A minibinder against a WYL domain-containing protein

The surface this binder covers, on a WYL domain-containing protein from Chromatiaceae, runs from a lysine-rich helix at the start of the target chain, across nearby strand residues, to a helix and tail at the far end. The binder has 70 residues in three helices.

Target sequence: MQKYRWEKMKKLQKRICSIPYYRREQYDLLREASIDKETFSISYEEMMAITESTHRDMESKGFHVVRVYVDIYELLEWATSLSISLNPESRTKFAMEKLKELIFSKSVTVCN

Starting binder: SNKNIDRILKEKLKKYLIEILGEEYSEETIDEMVEYGLNAVLIKLIETGEKLTKEEAVKLAVKMVVSGLQ

Computed backbone of the complex, before any changes:
Amino acid sequence: MQKYRWEKMKKLQKRICSIPYYRREQYDLLREASIDKETFSISYEEMMAITESTHRDMESKGFHVVRVYVDIYELLEWATSLSISLNPESRTKFAMEKLKELIFSKSVTVCN
Amino acid sequence: SNKNIDRILKEKLKKYLIEILGEEYSEETIDEMVEYGLNAVLIKLIETGEKLTKEEAVKLAVKMVVSGLQ
């Protein structure tokens, strides 16, 4: 039955996890711009330690984990263009969109 | 621009999948298959570092979806 095979295919597909890494000098601006202020109540060093731990945890769960360095000004421009707030979900969505942009632009030719 | 590559690939992939599978699967399911196929291509590009044309990427995505369904 084709529906059963499709459901099995979806379940078995390797999943990608794009983890945003921010610059130290942009951390205060990231906190200011995000609606979830308490996420950024810790130091930058503590945030980086949590980010590294998350990377290892997701790898242990079978994700293909990719580090994406995020520029806060790009993130803000993107969020503004879509009229969305910055929160854990939207920051993750941006990181995944950025990963796709980087890989496709590097590996897929655009011109004919 | 680079921002449009994902959209272009999705649109092309969807057209092919509707042609091949549209009689058997709803458009909602076809949309899921589009995401599946592009994710498979993305993983392959990350792992291998190979370069593809837009058509090669789309054909690979189609192959990844269809071959799994047998």

All structures here are computed, as is every verdict on whether a substitution strengthens, weakens or preserves binding; nothing is measured. Each mutant is built on the best design so far, called the current lead, and compared with it.

The combined effect of L9V, I43V and K51Y is to reduce predicted binding. Valine at binder position 9 no longer reaches the target's Phe104, and at position 43 it keeps the target's Ile16 but lets go of Lys14. The new loop tyrosine adds the target's Lys106 to an existing contact with Ser107. Shortening two hydrophobic side chains probably costs more than the ring returns, and the starting design remains the lead.

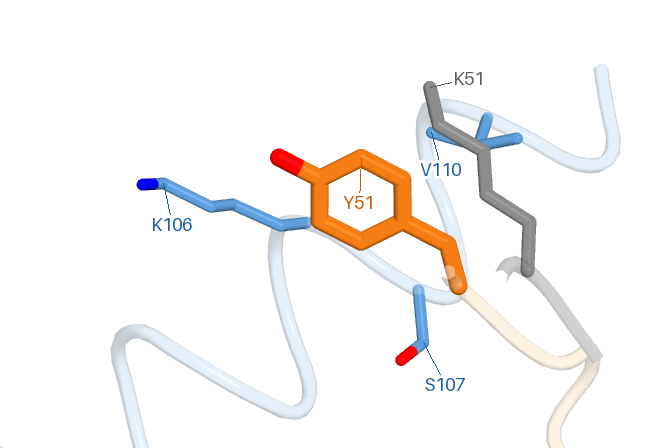
K51Y near target Lys106, Ser107 and Val110, with the old side chain gray, the new one orange and target residues blue. Throughout, dashed lines are the polar contacts of just the one model drawn; the text counts only contacts that most of the models share.

In the mutant with Y25F and T29E, predicted binding is enhanced. Tyr25, in a binder loop, only grazes the target's Gln2 and Lys3, whereas phenylalanine rests against both and against Trp6. On binder helix 2, Glu29 trades threonine's contact with Trp6 for a salt bridge to Lys3. Either a better-seated ring or the charge pair could be responsible, and both substitutions are carried forward.

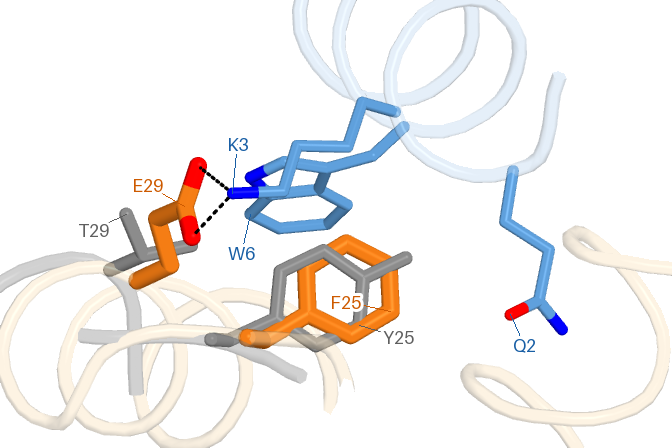
Y25F and T29E with target Gln2, Lys3 and Trp6.

For K54A, the affinity prediction goes up. Lys54, on binder helix 3, lies against the target's Val108; alanine instead touches Val110 and forms a backbone-to-backbone hydrogen bond with Thr109. The binder's Ile5 also reaches Val110. Removing the long, charged side chain plausibly lets the target's tail settle closer, and the mutant becomes the current lead.

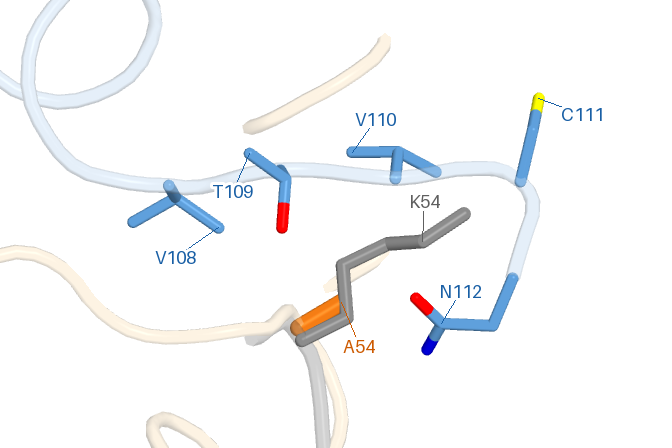
K54A beside the target's tail, from Val108 to Asn112.

Carrying N2P, E24S and I43L, the binder improves on the current lead in predicted binding. Leu43, on helix 2, retains the target's Lys14 and Ile16 and extends to His64, suggesting a better fit to these strand residues. Pro2 gives up asparagine's hydrogen bond to the target's Glu101 but stays on Ser105, and proline is often comfortable at the start of a helix. Position 24 is peripheral with either residue. The credit cannot be divided, and all three substitutions are kept.

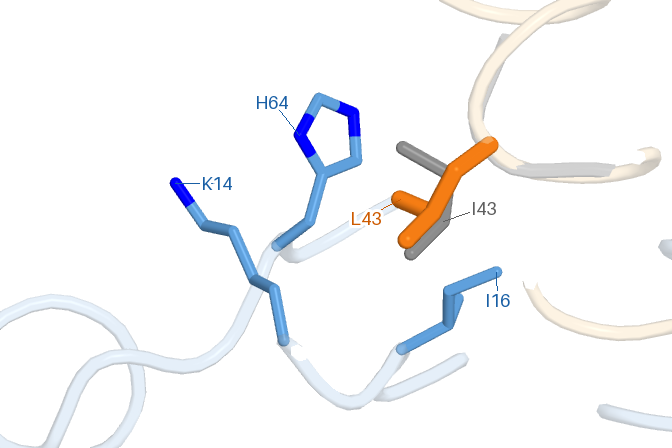
I43L with target Lys14, Ile16 and His64.

What E29D, L42V and L69T do together is sharply reduce predicted binding. The shorter Asp29 loses the salt bridge to the target's Lys3, and Thr69 holds its Trp6 but not Met9. Val42 keeps leucine's target partners, Ile16, Ile103 and Phe104, and adds Lys100, while the binder's Asp6 loses both its salt bridge to Lys100 and its contact with Phe104. A smaller residue at the center may disturb the neighboring helix, though no single cause is isolated. The lead stands.

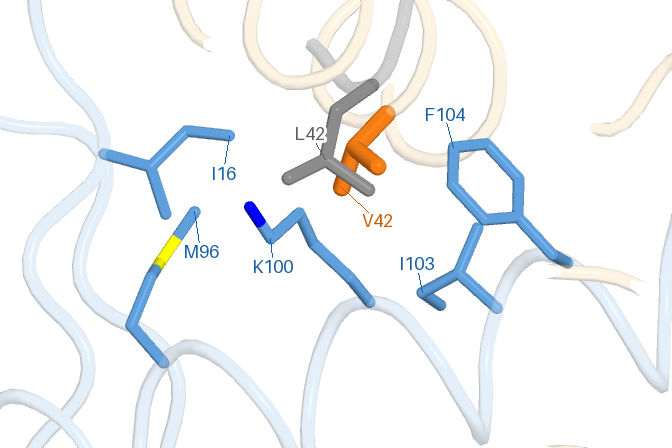
L42V among target Ile16, Met96, Lys100, Ile103 and Phe104.

In mutant A40Q, modelled binding is roughly preserved. Alanine on binder helix 2 only skims the target's Gln13, and glutamine does little more, brushing Lys14 as well. The binder's Tyr36 and Asn39 lose their hydrogen bonds to Gln13 without evident penalty, so those bonds may be dispensable. The substitution is not adopted.

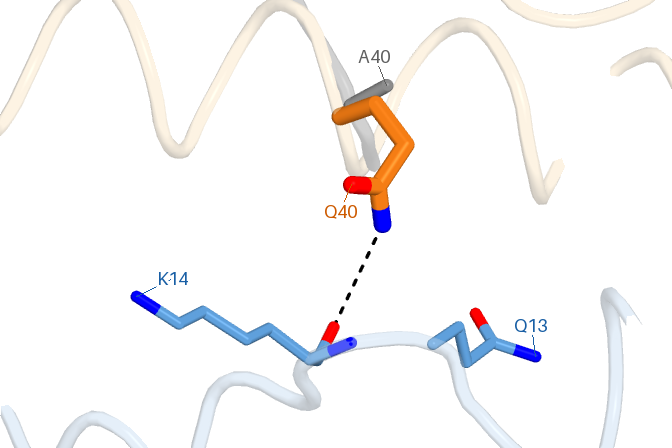
A40Q near target Gln13 and Lys14.

The affinity prediction for Q70N is essentially flat. The binder's terminal glutamine scarcely meets the target's Arg5, and asparagine is similarly loose near Gln2 and Arg5. Exchanging amides at so marginal a site seems to matter little, and Gln70 stays.

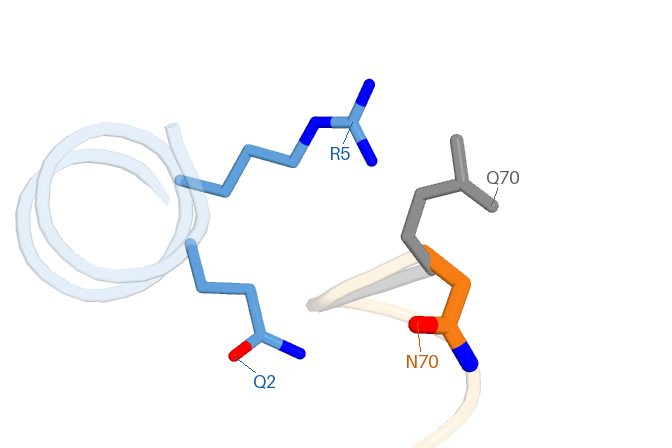
Q70N near target Gln2 and Arg5.

With S24D, L45V and E47K, the binder falls behind the current lead in predicted binding. Leu45, on helix 2, spans the target's Ile103, Phe104 and Ser107, but valine reaches only Ile103. Lys47 replaces a largely idle glutamate and puts a positive charge near the target's Lys14, while Asp24 remains at the fringe. Lost packing and repulsion are both plausible causes, and the mutant is set aside.

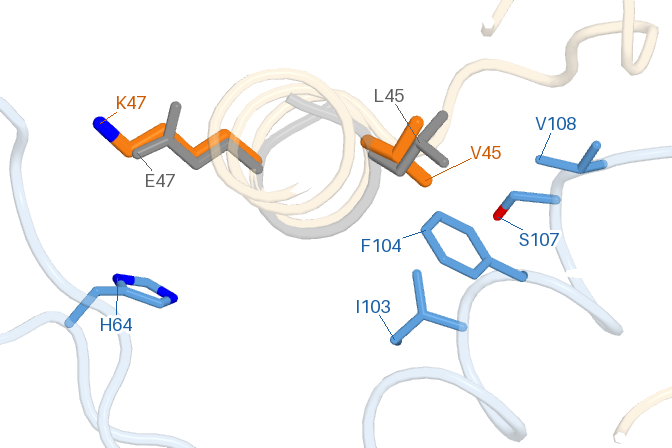
L45V and E47K with target His64, Ile103, Phe104, Ser107 and Val108.

The effect of L45V alone is to lower predicted binding. Valine here touches the target's Ile103 and Ser107 but again misses Phe104. This substitution is thus sufficient for a loss, probably because leucine's extra length is needed to meet the aromatic ring. Leu45 is retained.

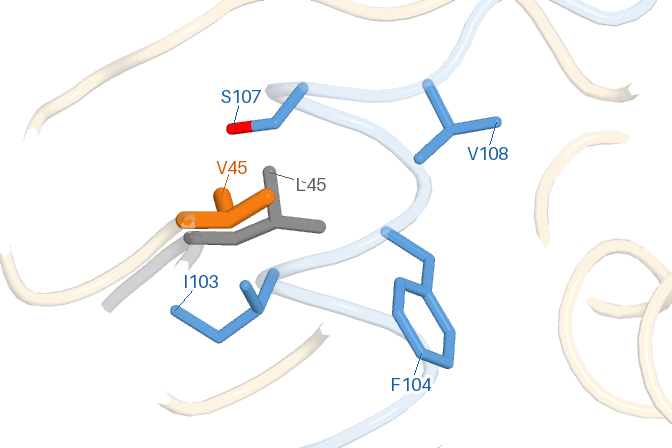
L45V facing target Ile103, Phe104, Ser107 and Val108.

In the mutant combining K10A, L43I and L45K, predicted binding is greatly diminished. Ala10 removes a like-charge encounter with the target's Lys100, and Ile43 keeps its Ile16 and His64 but loses Lys14. Lys45 holds only the target's Ile103, giving up Phe104 and Ser107, and binder helix 1 sheds contacts too. A charge introduced into this hydrophobic patch is the likeliest culprit, and the lead is unchanged.

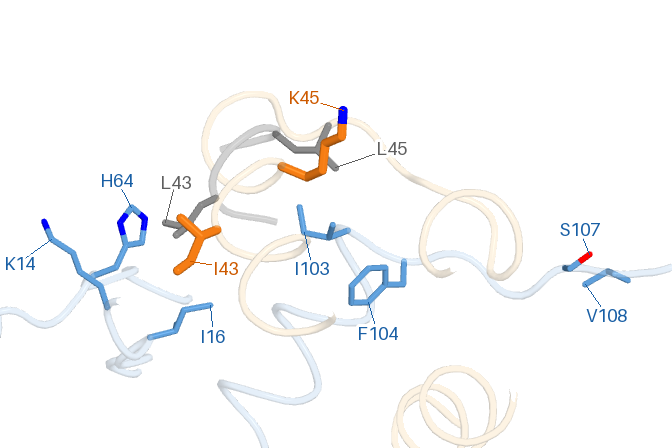
L43I and L45K with target Lys14, Ile16, His64, Ile103, Phe104 and Ser107.

For I5L, Y36F and L69V, the affinity prediction goes down. Leu5, on binder helix 1, keeps the target's Phe104 and Val108 but loses Ser105. Phe36 preserves tyrosine's contacts with the target's Trp6, Met9 and Gln13 and adds Lys10, while Val69 still meets Trp6 and Met9. Such modest differences do not clearly explain the decline, and none of the substitutions is kept.

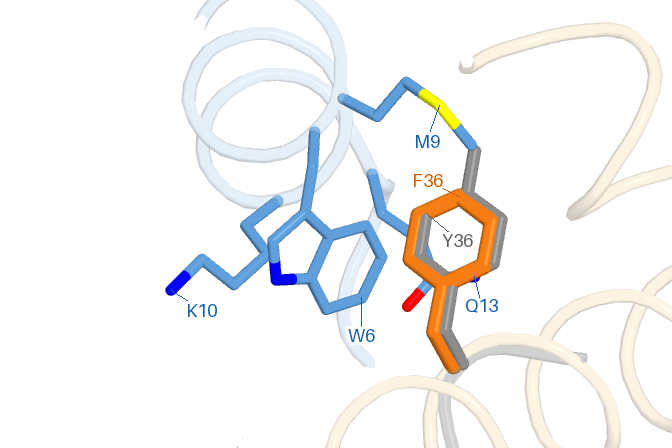
Y36F with target Trp6, Met9, Lys10 and Gln13.

Carrying the reversion E29T, the binder about matches the current lead in predicted binding. Threonine abandons the salt bridge to the target's Lys3 and returns to Trp6, which the binder's Phe25 now leaves. The salt bridge therefore looks replaceable, suggesting that Y25F supplied much of the earlier joint gain. Glu29 stays in the lead.

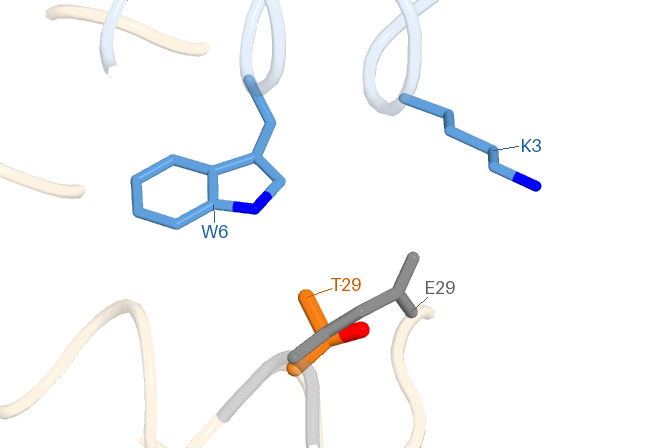
E29T with target Lys3 and Trp6.

What L21V and F25L do is weaken predicted binding. Binder position 21 goes from faint contact with the target's Gln2 to no lasting contact. Leu25 touches the target's Met1 in place of Gln2, Lys3 and Trp6, and the binder's Leu69 slips off Met9. Hydrophobicity without a flat ring may be insufficient at position 25, although L21V could contribute. Both are discarded.

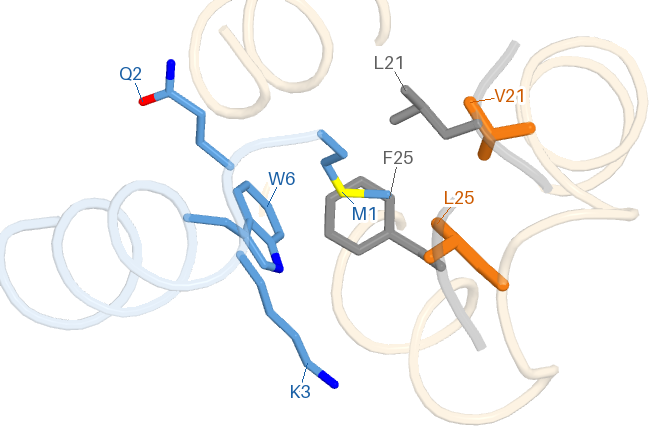
F25L and L21V near target Met1, Gln2, Lys3 and Trp6.

In the mutant with N39D, L45S and A54P, predicted binding falls steeply. Asp39 loses asparagine's hydrogen bonds to the target's Gln13 and the backbone of Lys14, and Ser45 hardly reaches its Ile103. Pro54, which has no backbone NH to donate, loses the bond to the target's Thr109 and the contact with Val110. The whole binder shifts, with its Ile5 leaving Phe104 and Val108, probably because several anchors fail at once. The lead holds.

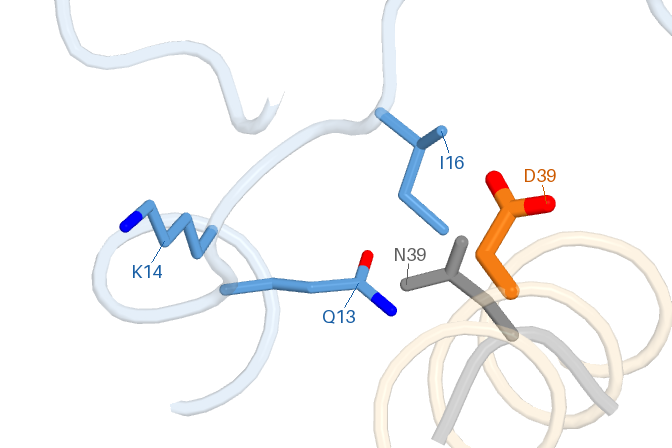
N39D near target Gln13, Lys14 and Ile16.

The affinity prediction for F25R, E47S and K51S is lower. Arg25 merely brushes the target's Gln2, leaving Lys3 and Trp6, and the binder's Glu29 loses its salt bridge. Ser47 makes no stable contact, and Ser51 exchanges a hydrogen bond to the backbone of the target's Lys106 for contact with Ser107. Arginine is probably a poor replacement for a ring beside this positively charged helix, and the mutant is not retained.

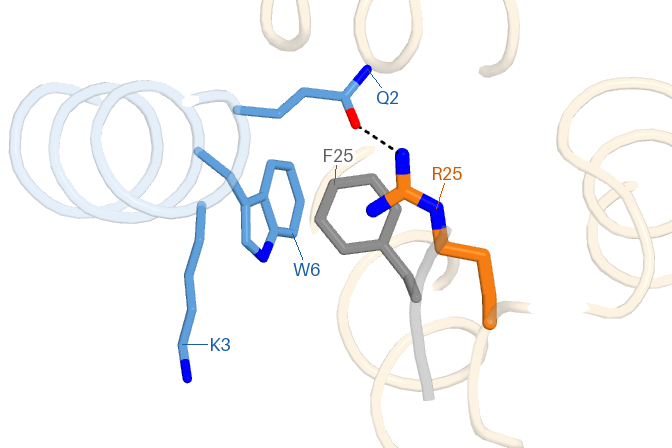
F25R near target Gln2, Lys3 and Trp6.

Carrying L69K, the binder is about level with the current lead in predicted binding. Leucine near the end of helix 3 lies against the target's Trp6 and Met9, whereas lysine has no persistent partner. The binder's Phe25 and Met33 pick up the target's Met1, which may compensate. Position 69 appears tolerant, and Leu69 stays.

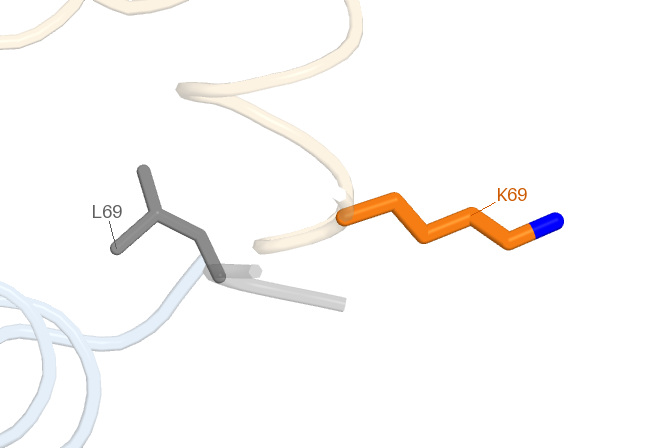
L69K, with the old binder laid onto the new pose and no target residue close enough to draw.

The best design overall carries N2P, E24S, Y25F, T29E, I43L and K54A. Its predicted binding is far better than that of the starting binder, and its interface is modelled with confidence.

Final binder: SPKNIDRILKEKLKKYLIEILGESFSEEEIDEMVEYGLNAVLLKLIETGEKLTAEEAVKLAVKMVVSGLQ

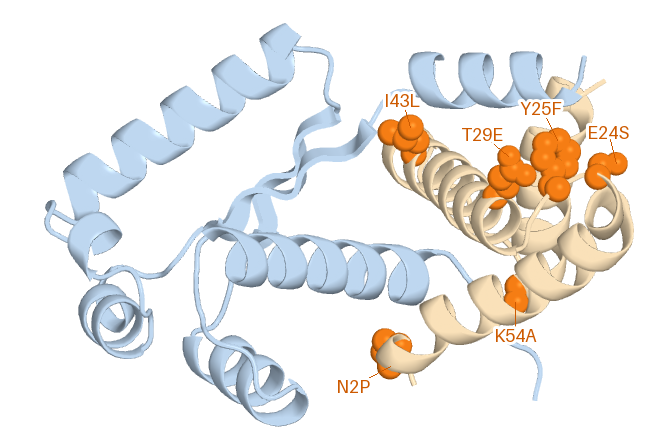
The final complex, with the target pale blue, the binder pale orange and side chains that differ from the start as orange spheres.

The predictions favor full hydrophobic coverage of the target's Ile103, Phe104 and neighboring strand residues, supplied by the binder's Ile5, Leu9, Leu42, Leu43, Leu45 and Ile46. The evidence is clearest for leucine at 45, where every design with a shorter or charged replacement fares worse. They also favor alanine at binder position 54, with its backbone free to bond to the target's tail. On the target's first helix, the preferred arrangement is phenylalanine at binder position 25 against Gln2, Lys3 and Trp6, with the binder's Tyr36 and Asn39 alongside.

Binder positions 40, 69 and 70 tolerate the single substitutions tried, and 29 accepts glutamate or threonine. On evidence largely from combined substitutions, the predictions disfavor shrinking the central hydrophobic residues, removing the ring at 25, placing proline at 54, and bringing positive charge near the target's lysines.